Biochemist: The target is a DUF4325 domain-containing protein from Bacteroidales: MCTINIKEVLESQNSLPNAGKILYNTIVDAIASDDKVVANMEGVSSLPSVFLNVSIGKIIDEYDMETLKSHIMFSKITRHQADRLKDYLLRYNQSPRSVSELK

The starting antibody Fv is: VH: EVQLVQSGAEVKKPGESLKISCKGSGYIFIQYPIGWVRQMPGKGLEWMGYINPFWDLKRYSEKFKVQVTISADKSISTAYLQWSSLKASDTAMYYCARDAVFISSLSEDHVWGQGTLVTVSS VL: DIVMTQTPLSLSVTPGQPASISCRSSQSLLTSSGKNLLHWYLQKPGQSPQLLIYEASNRASGVPDRFSGSGSGTDFTLKISRVEAEDVGVYYCMQTRSNPSTFGQGTKVEIK

Co-folded model of the target and the binder:
């Protein structure tokens, strides 16, 4: 079980793509080693699409939704943050072409 | 306070169906998976499987995959364990547990339900 | 499935004396991030299991200092520095490294 603090990642990086790459790489490493990521959501004020596209969105594109679900959990997530993530993920309940267009 | 409250003891006959419940309170239900653990009389703990309510993801131990159904109703913060046809060998104590899938420094409350005793006899 | 083997299966201890329980896994429980996904539970008579130690060596909240965990990879130990009457029950190791999670057989600890 690998833990990652999302607030710290977002605050420590000089760009959203760089922050997203850290989360992305953490998930990829967990997939490769048959491990899981616990993403601590405490104190996260927003989840910009740029950050999500480079992280969980890229995992879905390169693997699939079931692989994402199997390798990441969100801890300390608020109702507002959960609604934001579910809203973001709605794009992937549609066709694969919709996913390609968002890249 | 974080609690898991399970449904009451059951006395059933072989072939009957059963659905037992585990209601979470004092926390946001979708934050944590709920696992199910069986303890047969006088025996140790056996992992059955879990549900992750955030993802609607279920995983079963192979032994239990055909025998039970794990589910949840997020609107009432409740997880379920269900048999379509009970056997005498299903006689056991059944626990739900919040920290059954991940246990880390981020988990401040490691909560188990009080258990549901299921007795299946002719 | 990862098989968890506990020794001894039963332990009778004089109050105030130390106790040691071993847990061996059939596969390494060490992750690439350096965590050992091995946990210790106590089930006191008539109660639900309660977490004592997580990730091999970290005490859960409210657990007394007399409990300590150690080990890495496939070999793990739970120690009780001075056994007290409230420590009686069955101790289980559990791994969360691979699905499905699995428990050891349990070690019954009694006061003699």
């Amino acid at each position: 079980m690998c833990t990652i603090n999302i607030k710290e990642v977002l605050e420590s990086q000089n760009s959203l793509p760089n922050a997203g790459k850290i989360l992305y790489n953490t998930i990829v490493d967990a997939i490769a080693s048959d491990d899981k990521v616990v993403a601590n959501m405490e104190g996260v004020s927003s989840l910009p699409s740029v950050f999500l596209n480079v992280s969980i969105g890229k995992i879905i594109d390169e693997y699939d939704m079931e692989t994402l679900k199997s390798h990441i959990m969100f801890s300390k997530i608020t109702r507002h943050q959960a609604d934001r993530l579910k809203d973001y993920l709605l794009r992937y309940n549609q066709s694969p072409r919709s996913v390609s267009e968002l890249k | 306070e974080v609690q898991l409250v399970q449904s009451g003891a059951e006395v059933k006959k072989p072939g009957e169906s059963l659905k037992i419940s585990c209601k979470g309170s004092g926390y946001i239900f979708i934050q944590y998976p709920i696992g199910w653990v069986r303890q047969m009389p006088g025996k140790g703990l056996e992992w059955m499987g879990y549900i992750n309510p955030f993802w609607d993801l279920k995983r079963y131990s192979e032994k239990f995959k055909v025998q039970v159904t794990i589910s949840a109703d997020k609107s009432i913060s409740t997880a379920y364990l269900q048999w379509s046809s009970l056997k005498a060998s299903d006689t056991a104590m059944y626990y739900c547990a919040r920290d059954a899938v991940f246990i880390s420094s981020l988990s401040e409350d490691h909560v188990w339900g009080q258990g549901t005793l299921v007795t299946v006899s002719s | 499935d990862i098989v968890m083997t506990q020794t001894p299966l039963s332990l009778s201890v004089t109050p105030g004396q130390p106790a040691s329980i071993s847990c061996r896994s059939s596969q390494s429980l060490l992750t690439s991030s350096g965590k050992n996904l091995l946990h210790w539970y106590l089930q006191k008579p008539g109660q639900s299991p309660q977490l004592l130690i997580y990730e091999a060596s970290n005490r859960a909240s409210g657990v007394p200092d007399r409990f300590s965990g150690s080990g890495s990879g496939t070999d793990f130990t739970l120690k009780i520095s001075r056994v007290e009457a409230e420590d009686v029950g069955v101790y289980y190791c559990m791994q969360t490294r691979s699905n499905p999670s699995t428990f050891g057989q349990g070690t019954k600890v009694e006061i003699k």

Structural biologist: Every structure and binding outcome here is predicted rather than measured.

Biochemist: Numbering each chain sequentially, VH Q31 touches target K76 and I77, hydrogen-bonding to the latter's backbone, while VL L37 meets target M1. Rate VH Q31Y/VL L37H as positive, negative or null for affinity.

Structural biologist: Strongly negative, as predicted. No reliable pose emerges. The rings may fit poorly, but their effects can't be separated.

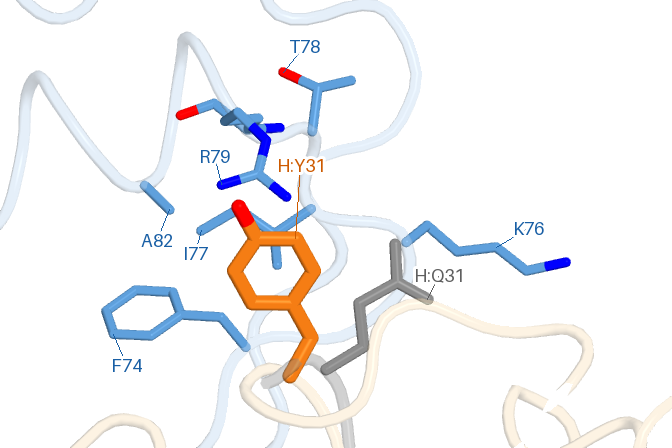
VH Q31Y near target K76 and I77, with the old side chain gray, the new one orange and target residues blue. These views use one predicted model apiece and draw its polar contacts as dashes; some don't hold up in repeat predictions, and the text doesn't count them.

Biochemist: VH W55 lies against target L68, K69, I72, F74 and L89, hydrogen-bonding to the I72 backbone. True or false: VH Q31K/W55Y would favor binding.

Structural biologist: False; predicted binding falls below the start, with no dependable pose. Lysine near target K76 may be repelled, and tyrosine may underfill tryptophan's site.

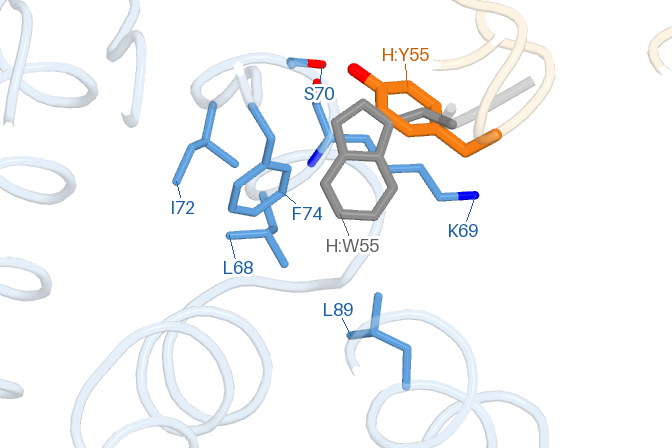
VH W55Y, overlaid on the earlier pose, near target L68, I72 and F74.

Biochemist: Would VH W55Y alone be expected to bind less well?

Structural biologist: Yes, weaker binding is expected. Its placement is uncertain, but tyrosine probably cannot reproduce both the indole's packing and its hydrogen bond.

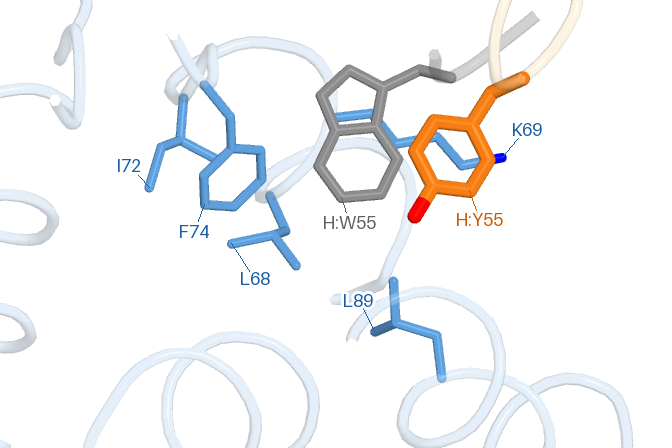
VH W55Y, overlaid on the earlier pose, near target K69, I72 and L89.

Biochemist: VH L57 touches target K69, and VH F102 touches target M1 and M73. Does VH L57Y/F102R tighten or loosen the modelled complex?

Structural biologist: It loosens it greatly, leaving no clear pose. Arginine may be ill suited between methionines, though tyrosine could contribute.

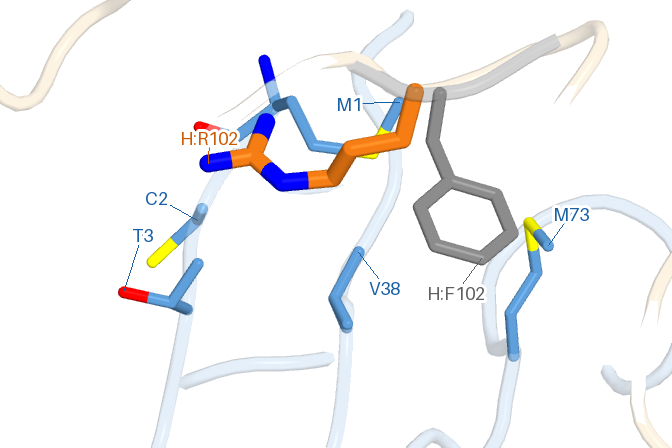
VH F102R, overlaid on the earlier pose, near target M1 and M73.

Biochemist: VH F54 nestles among target F74, I77, A82, L85 and K86. Is VH F54V a good or bad idea?

Structural biologist: Bad; predicted binding drops sharply. No convincing complex forms, perhaps because valine is too short for this largely hydrophobic pocket.

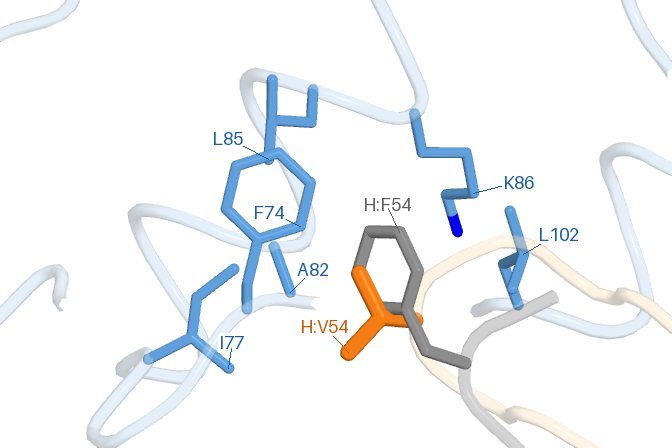
VH F54V among target F74, I77, A82 and L85.

Biochemist: VL K35 only grazes target M1, as VL N99 does target K36. What happens with VL K35E/N99W?

Structural biologist: Predicted binding gets much weaker, and the pose is unresolved. Such marginal contacts don't explain the loss.

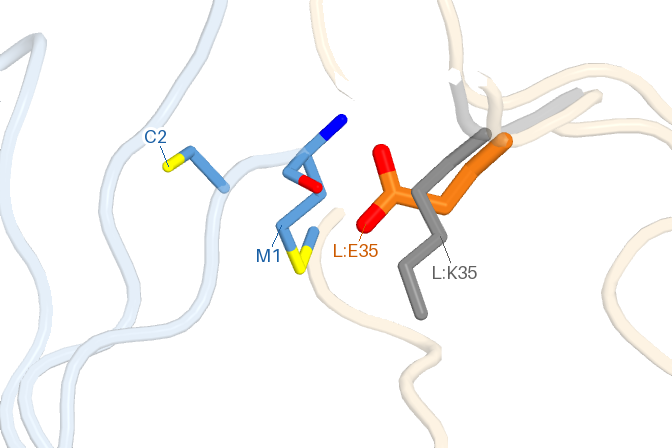
VL K35E near target M1 and C2.

Biochemist: VH N52 has no lasting target contact, while VH F54 occupies that pocket. How would you rate VH N52Y/F54D?

Structural biologist: Strongly negative in the prediction, without a trustworthy pose. Burying aspartate is probably costly, although tyrosine's share is unknown.

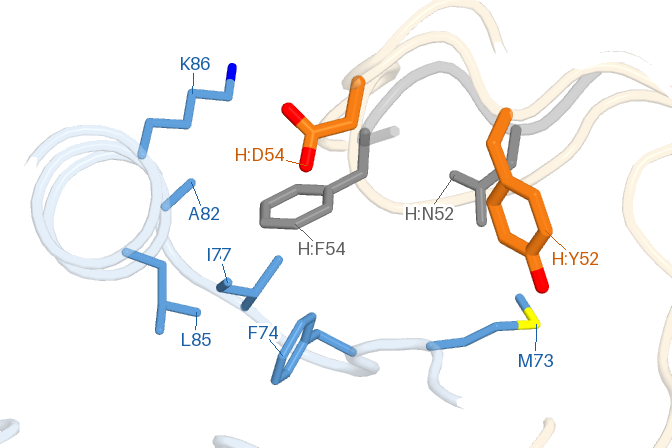
VH N52Y/F54D, overlaid on the earlier pose, near target M73, F74 and L85.

Biochemist: VH I28 brushes target I77, T78 and R79, and VH L106 rests on target T3 and V38. True or false: VH I28L/L106Q would favor binding.

Structural biologist: True; the predicted gain is large, making this the current lead. VH L28 settles against the residues isoleucine only brushed, perhaps because it branches farther from the backbone. VH Q106 keeps target T3 and hydrogen-bonds to target N40. Elsewhere, VL S32 gains a hydrogen bond to target S33, while VH Q31 loses its bond to target I77. Either mutation could account for the improvement.

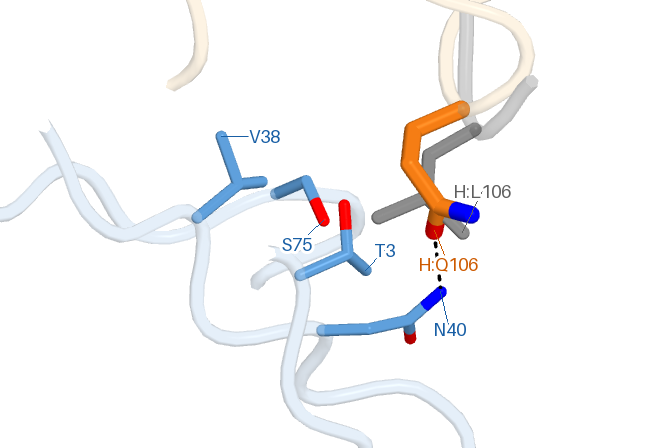
VH L106Q near target T3, V38 and N40.

Biochemist: In this lead, VH F54 contacts target F74, A82 and L85, and VH W55 hydrogen-bonds with target K69 and I72. Would you anticipate weaker binding from VH F54W/W55D?

Structural biologist: Yes, far weaker binding is predicted, with no settled pose. Aspartate presumably sacrifices hydrophobic packing, and tryptophan may crowd the neighboring pocket.

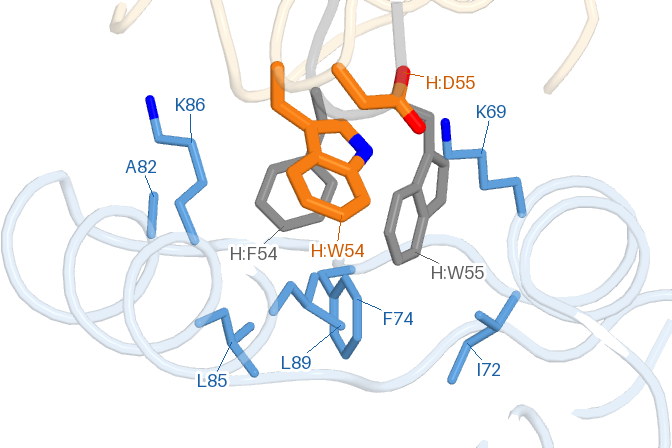
VH F54W/W55D, overlaid on the earlier pose, near target I72, F74 and L85.

Biochemist: VH Q31 still touches target K76 and I77, and VL L37 target M1. Does VH Q31L/VL L37F tighten or loosen things?

Structural biologist: The modelled complex loosens greatly and its geometry is uncertain. VH position 31 may prefer a neutral polar group, or phenylalanine may crowd target M1.

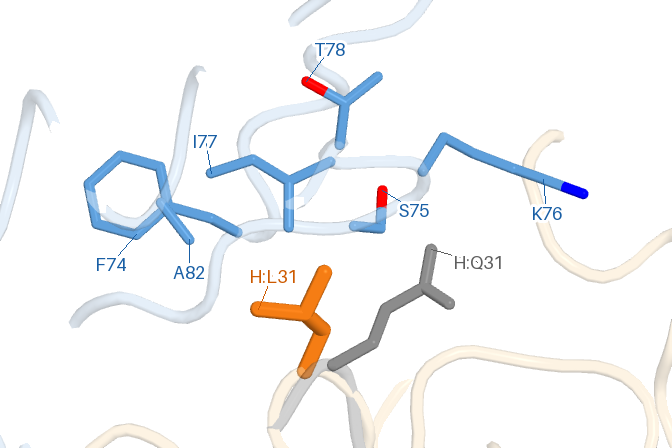
VH Q31L near target K76, I77 and T78.

Biochemist: VL S32 hydrogen-bonds to target S33. Is VH Q31L/VL S32V a good or bad idea?

Structural biologist: Bad; expected binding falls steeply, with no credible pose. Valine lacks serine's hydroxyl. VH Q31L is a recurring suspect, but hasn't been isolated.

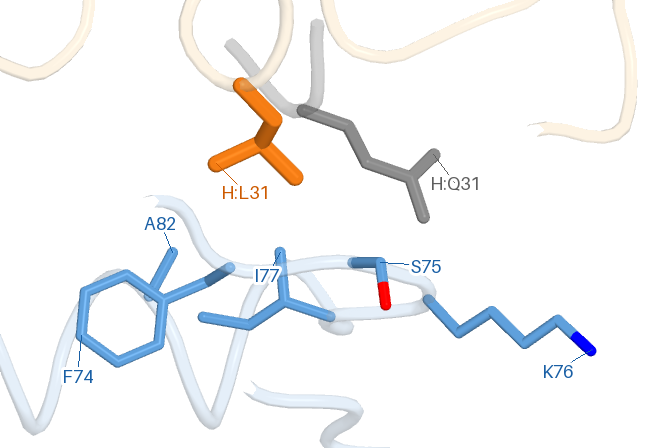
VH Q31L near target S75, K76 and I77.

Biochemist: VH Q106 contacts target T3 and N40. VL S33 touches target C2 and hydrogen-bonds to the target M1 backbone. What happens with VH Q106S/VL S33L?

Structural biologist: Predicted binding gets much weaker. VH S106 makes no stable contact, probably being too short. VL L33 still touches target C2 but loses the hydrogen bond. Either loss could matter.

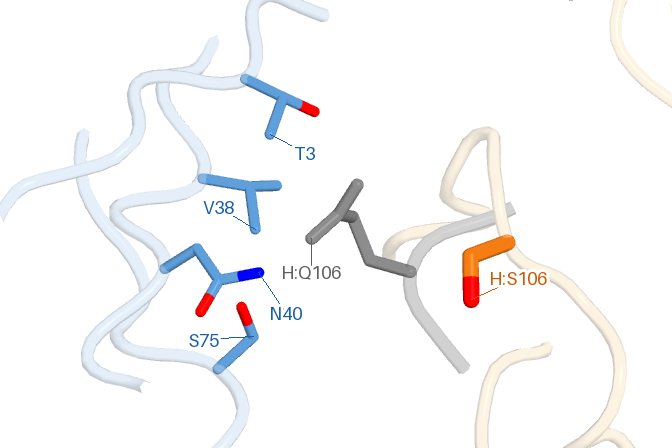
VH Q106S near target T3, V38 and N40.

Biochemist: Back at the pocket of target F74, A82 and L85, rate VH F54W alone.

Structural biologist: Strongly negative for predicted affinity, with no reliable placement. Since valine also fares badly, the pocket seems sized for phenylalanine.

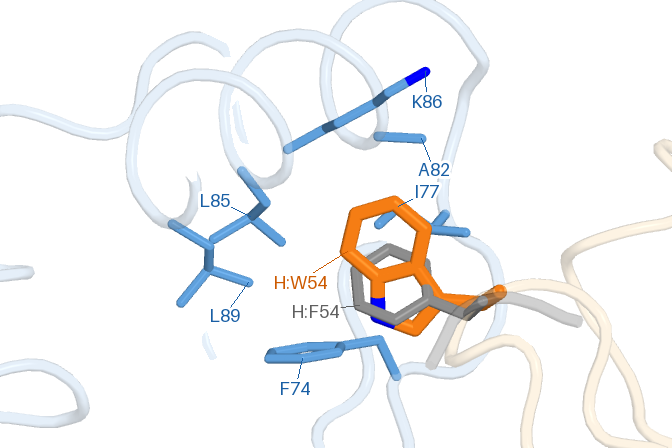
VH F54W among target F74, A82 and L85.

Biochemist: VL T31 hydrogen-bonds to the target M1 backbone and touches target D35. True or false: VL T31Y would favor binding.

Structural biologist: False; modelled binding is far poorer and the pose unclear. Tyrosine probably holds its hydroxyl too far out to replace threonine's.

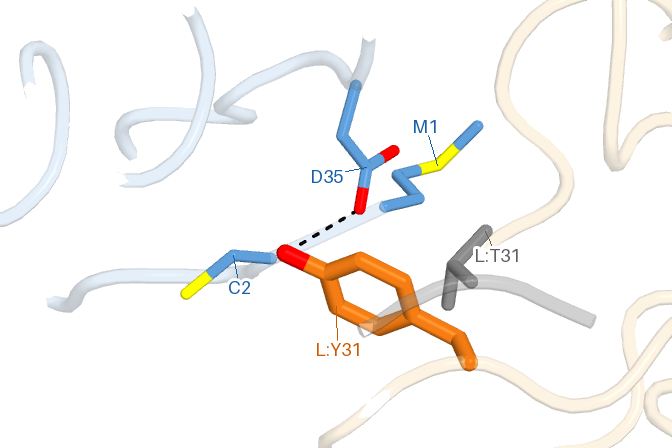
VL T31Y near target M1, C2 and D35.

Biochemist: VH Y32 touches target M73, and VH F102 target M1, V38 and M73. Would VH Y32N/F102W bind less well than the current lead?

Structural biologist: No, better binding is predicted, and it becomes the current lead. VH N32 only skims target M73. VH W102 keeps phenylalanine's contacts and adds target K36, H71 and I72. The broader ring plausibly helps, though neither mutation is isolated.

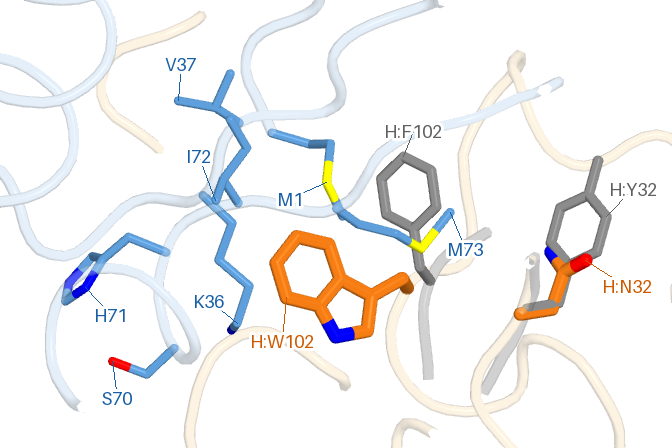
VH Y32N/F102W near target M1, K36, H71 and M73.

Biochemist: VH Q106 now lies against target T3 and V38, hydrogen-bonding to target N40. Does VH Q106L tighten or loosen the modelled complex?

Structural biologist: It tightens it in the model, and is kept. Leucine contacts target T3, V38, N40 and S75, so nonpolar packing apparently outweighs the hydrogen bond. VH Q31 regains its bond to target I77, while VH F54 reaches target K86 and VH W102 target S70. This hints that VH I28L drove the earlier paired gain, although the background has changed.

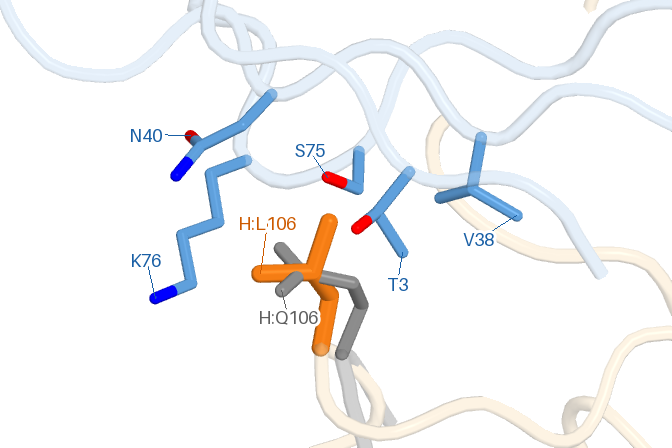
VH Q106L near target T3, V38, N40 and S75.

Biochemist: Which design is best overall?

Structural biologist: The one carrying VH I28L/Y32N/F102W, predicted to bind far better than the start: VH: EVQLVQSGAEVKKPGESLKISCKGSGYLFIQNPIGWVRQMPGKGLEWMGYINPFWDLKRYSEKFKVQVTISADKSISTAYLQWSSLKASDTAMYYCARDAVWISSLSEDHVWGQGTLVTVSS VL: DIVMTQTPLSLSVTPGQPASISCRSSQSLLTSSGKNLLHWYLQKPGQSPQLLIYEASNRASGVPDRFSGSGSGTDFTLKISRVEAEDVGVYYCMQTRSNPSTFGQGTKVEIK

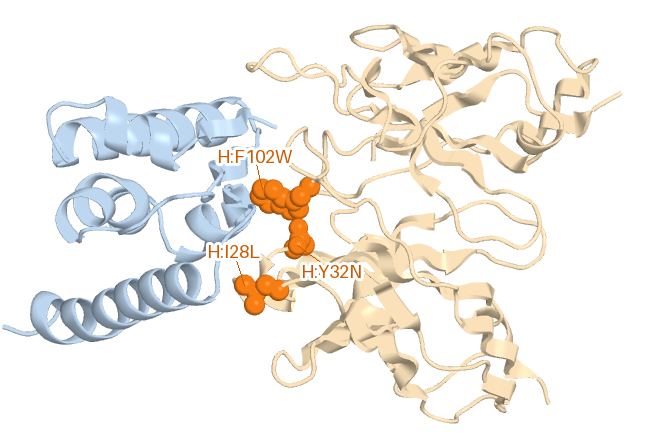
The final complex, with the target pale blue, the binder pale orange and side chains that differ from the start as orange spheres.

Biochemist: What does this target want from a binder?

Structural biologist: The predictions favor closely fitted hydrophobic side chains: VH F54 in the pocket by target A82 and L85, VH W55 bonding to the target I72 backbone, and VH L106 over target T3 and V38. With evidence only from paired mutations, they also favor VH L28 against target T78 and R79, and broad VH W102 across target M1 and M73.

Around that core, they favor keeping polar VH Q31 and the small hydroxyl side chains of VL T31, S32 and S33, though of these only T31 is changed alone. They disfavor resizing VH F54, shrinking VH W55 and adding bulk at VL T31, and, less certainly, putting charges in place of the VH aromatics at 54, 55 and 102.